User: The target is a (2Fe-2S)-binding protein from Solitalea, possibly just one domain of it, and the binder is a nanobody. How does the starting design sit?

Target: MAEKWIRIDSIEWIKTDVAQNYSIGISIINGRKVCIVKTGEELHAVQNSCPHAGGNLSHGWMEENMLICPIHRHKYNLLTGRGAEQQGDCLKTYELKQTDEGVFIKFTRSFLNPFNWFK

Starting nanobody: QVQLQESGGGLVQAGGSLRLSCTVSGRTYGTSEMGWFRQAAGKGREFVAAMGSILGRTYHTDSVKGRFTISKDSAKNTMYLQMNSLKPEDTAVYYCAHINLFYTPYDVDGADNWGQGTQVTVSS

In silico complex, binder last:
């Protein structure tokens, strides 16, 4: 009911690490900045604003499955959004689907309802 | 449907300057960045410079860094390539293109919706 798939129109790739086979970029979807990470041929999407201090996660880097914020080096599991042990925080992750017609990101009306934003 | 139109090519002496223009019309989906590519006679197309669609970051191949500058005028839907200190090795047909969302700006295989090209000839 409150879910919709939105086509990603563009991604600006900011960092490419050939040795570790990942890229980090940014997209704007419904006016919201979304951090996009490409690992191999897979795409992942998370909130761009670091929950700790609001840093730009798209300007960070990857260590294995962890996305590292460039400000205070807080770490977040790319697949689950969970912060490293002792951080007590998490990132919002977005579901993606890659199709012959393009890449789509799943948005729910819950981002318009503040009670659900932090789950 | 996207249409790209290059202009501003021509004949110039080494050390001279040219400014290329790429006018964009239509709407595109799935395109992440726009870029300039070139093809010298008998060679494949190679990356020259690109500008990101979100933050406007610029990228240049090493052989043109410091000499070429990419810019954009959003009001005119036009991307520019300012080429200074031109060398005979810069002689090529220059193309603008959109870069597919899965590709980095350096990858010619990610470019699509090519323009028709504009010839730049740098004489010694």
């Amino acid at each position: 009911m409150a879910e919709k798939w939105i086509r990603i129109d563009s991604i600006e790739w900011i960092k490419t690490d050939v040795a570790q086979n990942y890229s980090i970029g940014i997209s704007i979807i419904n006016g919201r900045k979304v951090c996009i990470v490409k690992t191999g041929e897979e795409l992942h999407a998370v909130q761009n604003s670091c929950p700790h201090a609001g840093g730009n996660l798209s300007h960070g880097w990857m260590e294995e499955n962890m996305l590292i914020c460039p400000i205070h080096r807080h770490k977040y599991n790319l697949l689950t959004g969970r912060g490293a042990e002792q951080q007590g925080d998490c990132l919002k992750t977005y579901e993606l689907k890659q199709t012959d017609e393009g890449v789509f990101i799943k948005f729910t009306r819950s981002f318009l309802n503040p009670f659900n934003w932090f789950k | 449907q996207v249409q790209l139109q290059e202009s501003g090519g021509g004949l110039v002496q080494a050390g001279g300057s040219l400014r290329l223009s790429c006018t964009v019309s239509g709407r595109t989906y799935g395109t992440s960045e726009m870029g300039w590519f070139r093809q010298a006679a008998g060679k494949g197309r190679e990356f020259v410079a690109a500008m990101g669609s979100i933050l406007g970051r610029t990228y240049h191949t090493d052989s043109v860094k410091g000499r070429f500058t990419i810019s954009k005028d959003s009001a005119k839907n036009t991307m520019y390539l300012q080429m200074n200190s031109l060398k005979p090795e810069d002689t090529a047909v220059y193309y603008c293109a959109h870069i597919n969302l899965f590709y980095t700006p350096y990858d010619v295989d990610g470019a699509d919706n090519w323009g028709q090209g504009t010839q730049v000839t740098v004489s010694s």

Reply: The structures and binding effects here are model predictions, so experiments might show something different. Numbering is sequential along each chain, with no antibody scheme.

The binder's CDR2 wraps around the target's E12, with backbone hydrogen bonds from I54, L55, G56 and R57, while its side chains lie against the target's I14, I26 and I28. The binder's Y59 and L101 hydrogen-bond to the target's W13. In CDR3, L101, F102 and T104 rest on the target's I11, L43 and T16, respectively. In CDR1, E33 sits near the like charge of the target's E12.

User: G52 in CDR2 grazes the target's E12, and Y103 in CDR3 grazes its W13. Does the G52N, Y103Q variant enhance binding?

Reply: No, it reduces predicted binding, and the variant has no reliable pose. Glycine may leave room that CDR2 needs, but the effects of the two edits cannot be separated.

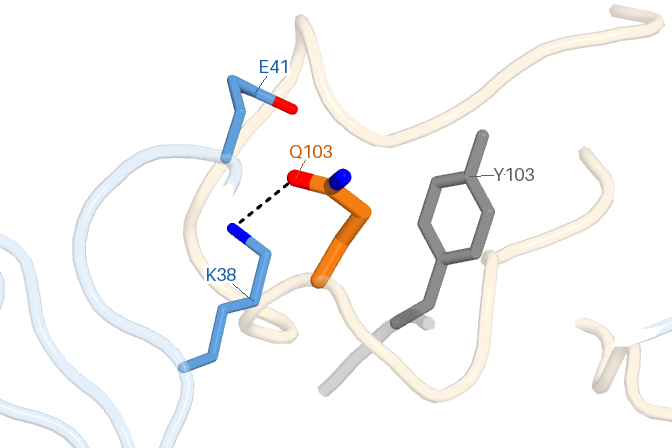
Y103Q is shown near the target's K38 and E41, with the old side chain gray, the new one orange and target residues blue. Throughout, dashed lines are the polar contacts of just the one model drawn; the text goes by what most predictions agree on, which may be fewer bonds.

User: I54 lies against the target's E12, I26 and I28. Does I54L help or hurt?

Reply: It hurts in the prediction, leaving the binder's placement uncertain. Leucine is the same size as isoleucine but branches farther from the backbone, so this patch probably cares about shape as well as hydrophobicity.

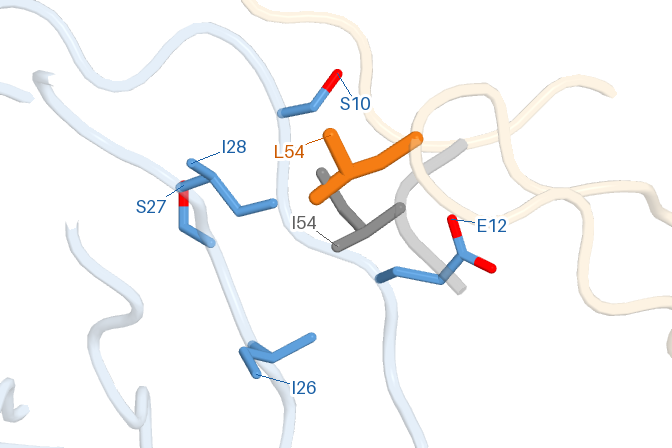
I54L is shown with the target's E12, I26 and I28.

User: G52 skims the target's E12, and T104 rests on its T16. Would G52L with T104A be expected to raise or lower binding?

Reply: Lower it, most likely, and no dependable pose emerges. Leucine may crowd CDR2, or alanine may be too short to reach the target's T16. The starting design remains the current lead.

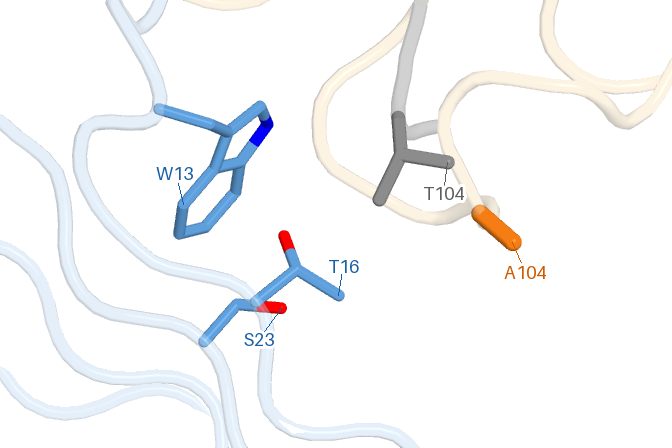
T104A is shown with the target's W13, T16 and S23.

User: T31 in CDR1 only brushes the target's D9 and S10. Would T31N tighten or loosen the grip?

Reply: Neither, by the prediction. N31 makes a backbone hydrogen bond to the target's S10, but one polar residue replacing another at the rim seems to matter little. The edit is not kept.

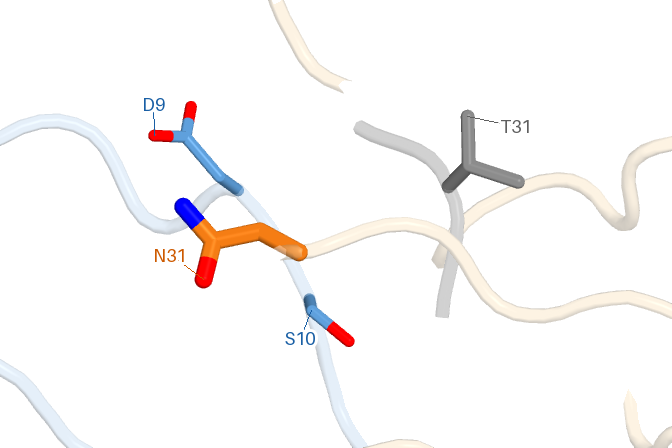
T31N is shown by the target's D9 and S10, with the old binder laid onto the new pose.

User: Besides T31's light contact, L101 sits on the target's I11 and has a backbone hydrogen bond to its W13. With T31I and L101R, would the complex be more or less stable?

Reply: Less stable, as modelled, with no trustworthy pose. Arginine brings a charge to a hydrophobic contact, a plausible cost, though isoleucine beside the target's polar D9 and S10 could also contribute.

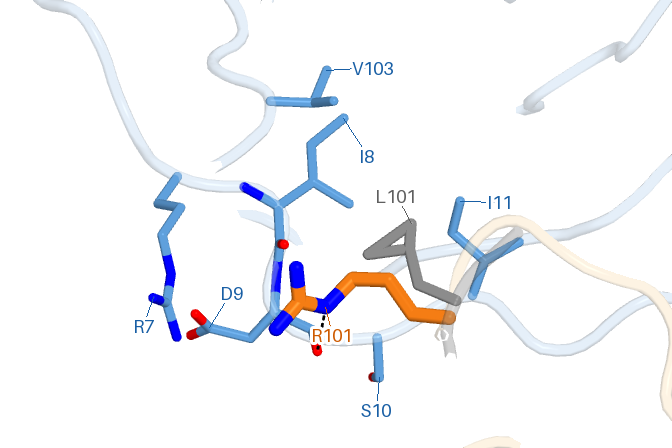
L101R is shown with the target's I8, S10, I11 and V103.

User: S32 in CDR1 grazes the target's S10, and L101 still sits on its I11. Does the S32N, L101M variant enhance binding?

Reply: No, predicted binding is about the same. N32 just brushes the target's D9 and S10. M101 keeps the bond to the target's W13 and spreads over its I8, S10 and I11, while the binder's F102 loses the target's Q98. Position 101 appears to tolerate another hydrophobic side chain, but neither edit is kept.

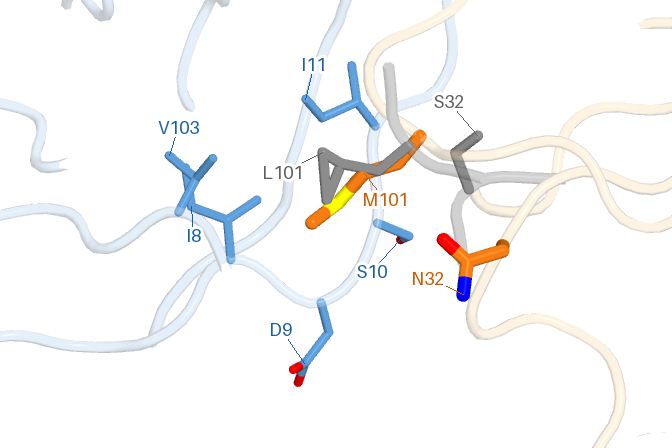
L101M and S32N are shown with the target's I8, D9, S10 and I11.

User: Y29 in CDR1 has no lasting contact with the target. Does Y29N help or hurt?

Reply: It is predicted to help. N29 hydrogen-bonds to the backbone of the target's D100 and lies against its E101. A short amide probably suits this acidic loop better than a bulky ring does. The variant becomes the current lead.

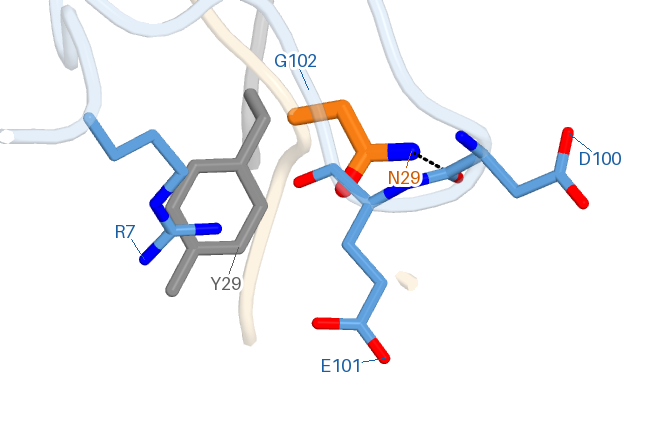
Y29N is shown by the target's D100 and E101, with the old binder laid onto the new pose.

User: F102 presses on the target's L43, Q98 and V103. Relative to the current lead, would F102L be expected to raise or lower binding?

Reply: Raise it, most likely. L102 keeps the target's L43 and V103, gives up its Q98 and makes a backbone hydrogen bond to its K38. The smaller side chain may let the loop settle while preserving hydrophobic contact. F102L joins Y29N in the current lead.

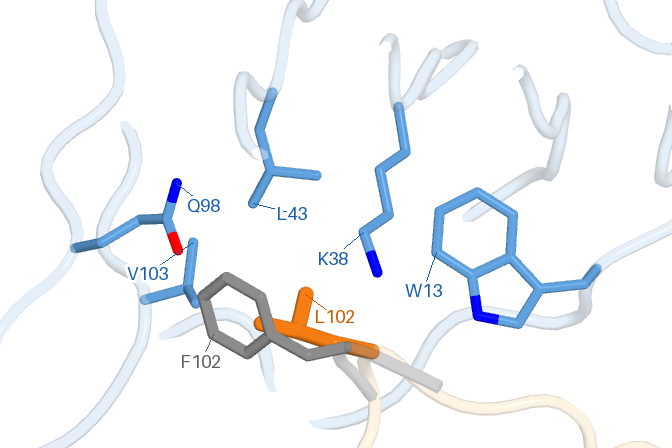
F102L is shown with the target's K38, L43, Q98 and V103.

User: E33 now touches the target's S10 and bonds to the backbone of its I11. L55 lies against the target's E12, I14 and I26. Would E33Q with L55K tighten or loosen the grip?

Reply: Loosen it greatly, the prediction says, with no clear pose left. Lysine might seem a good partner for the target's E12, but it would also put a charge against hydrophobic isoleucines. That is a likely cost, although E33Q may share the blame.

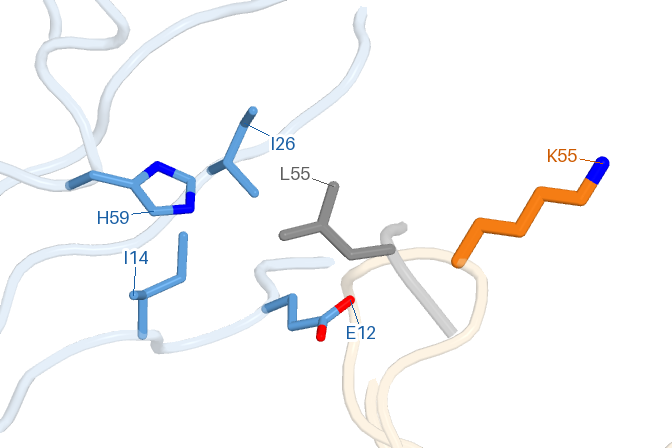
L55K is shown by the target's E12, I14 and I26, with the variant laid onto the earlier design's pose.

User: I54 contacts the target's E12, I26, S27 and I28. If I54V went in, would the complex be more or less stable?

Reply: More stable, as computed. V54 keeps those contacts and adds the target's S10 and I11. Valine retains the branch next to the backbone that leucine lacks, and being shorter may let it nestle closer.

Elsewhere, the binder's T28 gains a backbone bond to the target's R7, and N29 regains the target's D100 and E101 after those contacts had lapsed. The binder's S53, L55 and Y59 lose contacts with the target's S10, I14 and W13, respectively. I54V is carried forward.

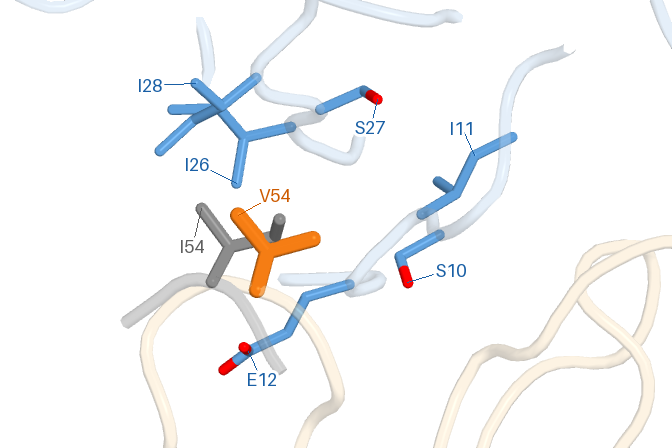
I54V is shown with the target's S10, I11, E12, I26, S27 and I28.

User: S32 now skims the target's I11, E12 and W13, while Y106 in CDR3 has no regular contact. Does the S32K, Y106R variant enhance binding?

Reply: No, it sharply reduces predicted binding, and the binder cannot be placed reliably. Lysine may be too long for that spot, or the tyrosine may support CDR3's shape. The old contacts do not settle it.

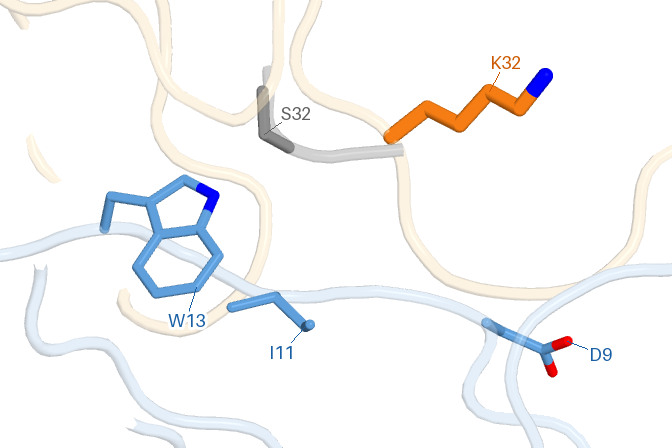
S32K is shown by the target's D9, I11 and W13, with the variant laid onto the earlier design's pose.

User: V54 covers the target's S10 to E12 and I26 to I28. R57 touches the target's I14 and forms a salt bridge with its E12. Does V54L with R57A help or hurt?

Reply: It hurts, as modelled. Both backbone bonds to the target's E12 survive, but L54 stops packing against the target's I11 and E12, and A57 loses the salt bridge and the target's I14. This fits the earlier setback with leucine at 54, though either edit could be responsible.

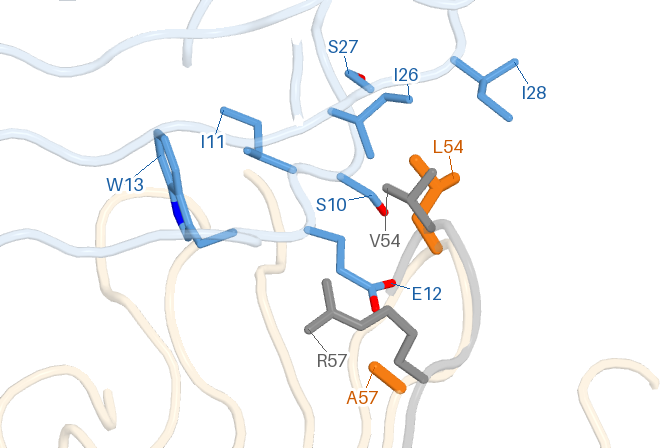
V54L and R57A are shown with the target's I11, E12, I26 and I28.

User: R57 still has that salt bridge, and Y103 only grazes the target's W13. Would R57T with Y103S be expected to raise or lower binding?

Reply: Raise it, most likely. T57 hydrogen-bonds to the target's E12, so a hydroxyl can apparently stand in for the charge. S103 still just grazes the target's W13, while the binder's N29 and T104 lose the target's G102 and T16, respectively. The contacts do not explain the gain, and neither edit can be credited alone. Both enter the current lead.

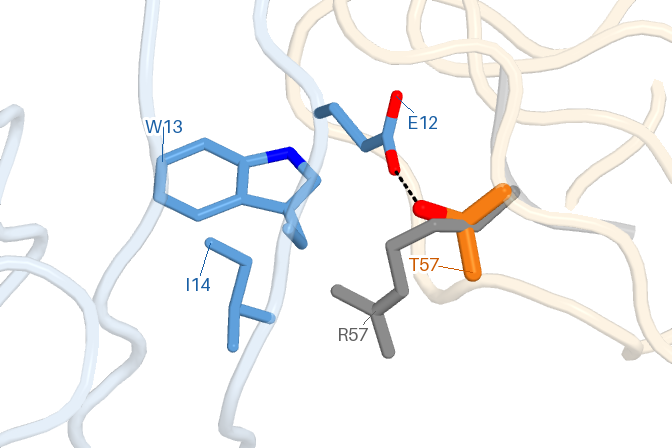
R57T is shown with the target's E12, W13 and I14.

User: S103 hardly reaches the target's W13. Would S103R tighten or loosen the grip?

Reply: It is expected to loosen it. Yet R103 makes a backbone hydrogen bond to the target's W13, T57 gains one to the target's E12, and T104 returns to the target's T16. The added contacts leave the drop unexplained, and S103 stays.

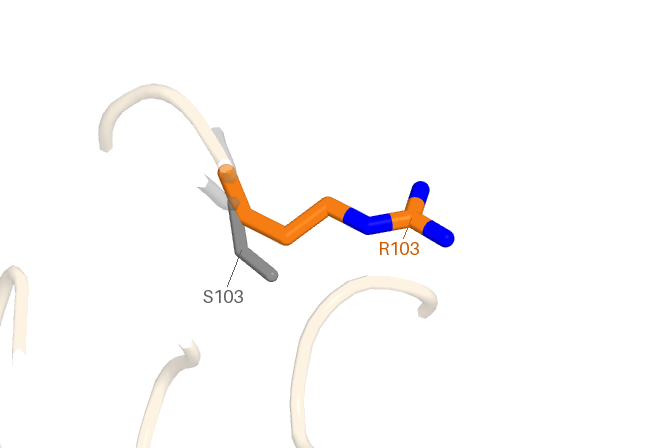
S103R is shown with no target residue close enough to be drawn.

User: S32 lightly touches the target's I11, E12 and W13. If S32A went in, would the complex be more or less stable?

Reply: Less stable, in the prediction. A32 brushes the target's D9 and S10 instead, and the binder's L101 picks up the target's I8. Serine's hydroxyl may help position CDR1, which would fit the polar asparagine being tolerated earlier, but the contacts give no firm reason.

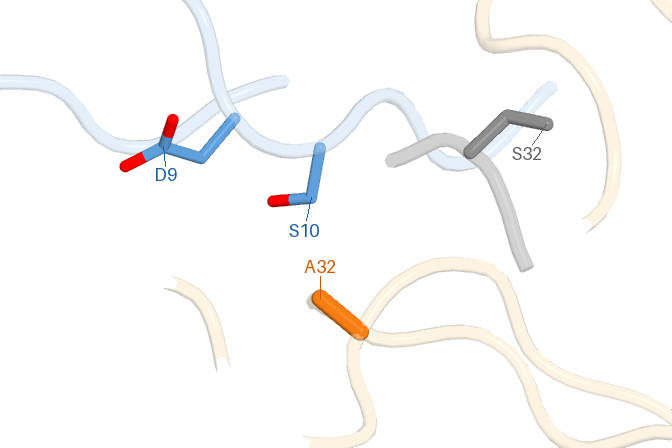
S32A is shown by the target's D9 and S10, with the old binder laid onto the new pose.

User: E33 now has no persistent target contact, and P105 in CDR3 grazes the target's T16. Does the E33S, P105W variant enhance binding?

Reply: Yes, it enhances predicted binding. S33 makes no lasting contact and W105 only skims the target's W13, but the binder's T104 regains the target's T16. Removing a negative charge from this acidic neighborhood may help, as may reshaping CDR3, though neither effect is isolated. Both edits are kept.

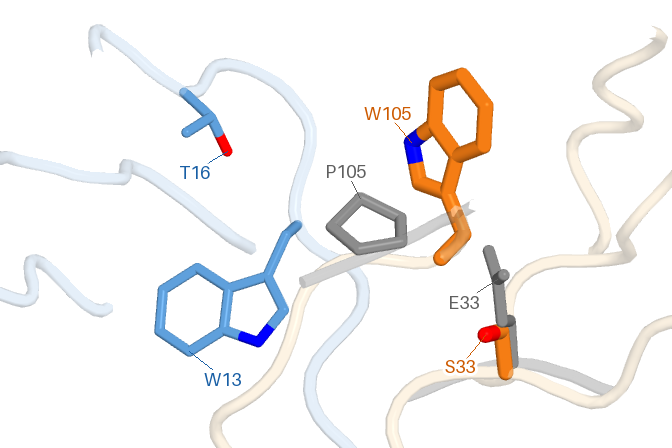
P105W and E33S are shown with the target's W13 and T16.

User: Which design is best overall?

Reply: That last variant, which carries Y29N, E33S, I54V, R57T, F102L, Y103S and P105W. It is predicted to bind far better than the start, with a confidently modelled interface.

Its sequence is: QVQLQESGGGLVQAGGSLRLSCTVSGRTNGTSSMGWFRQAAGKGREFVAAMGSVLGTTYHTDSVKGRFTISKDSAKNTMYLQMNSLKPEDTAVYYCAHINLLSTWYDVDGADNWGQGTQVTVSS

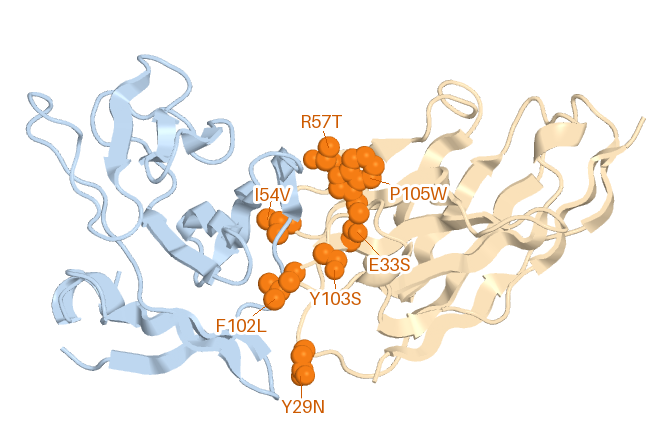
The whole final complex is shown with the target pale blue, the binder pale orange and side chains that differ from the start as orange spheres.

User: What does this target want from a binder?

Reply: The predictions favor a CDR2 whose backbone, from 54 to 57, hydrogen-bonds to the target's E12. Position 54 suits a compact, branched valine against the target's I11, I26 and I28. Position 55 appears to need a hydrophobic side chain, and threonine serves as a polar partner at 57.

In CDR3, they favor hydrophobic residues at 101, over the target's I11, and at 102, where leucine fits the target's L43 better than phenylalanine. Threonine at 104 covers the target's W13 and T16. In CDR1, they favor asparagine at 29 for the target's D100 backbone and keeping serine at 32, while T31 pairs backbone to backbone with the target's D9 and I11.

They disfavor leucine at 54, alanine at 32 and arginine at 103. Larger residues at 52 and positive charges at 32, 55, 101 or 106 also look risky, though those appear only in paired edits. Extra contacts alone do not guarantee better predicted binding.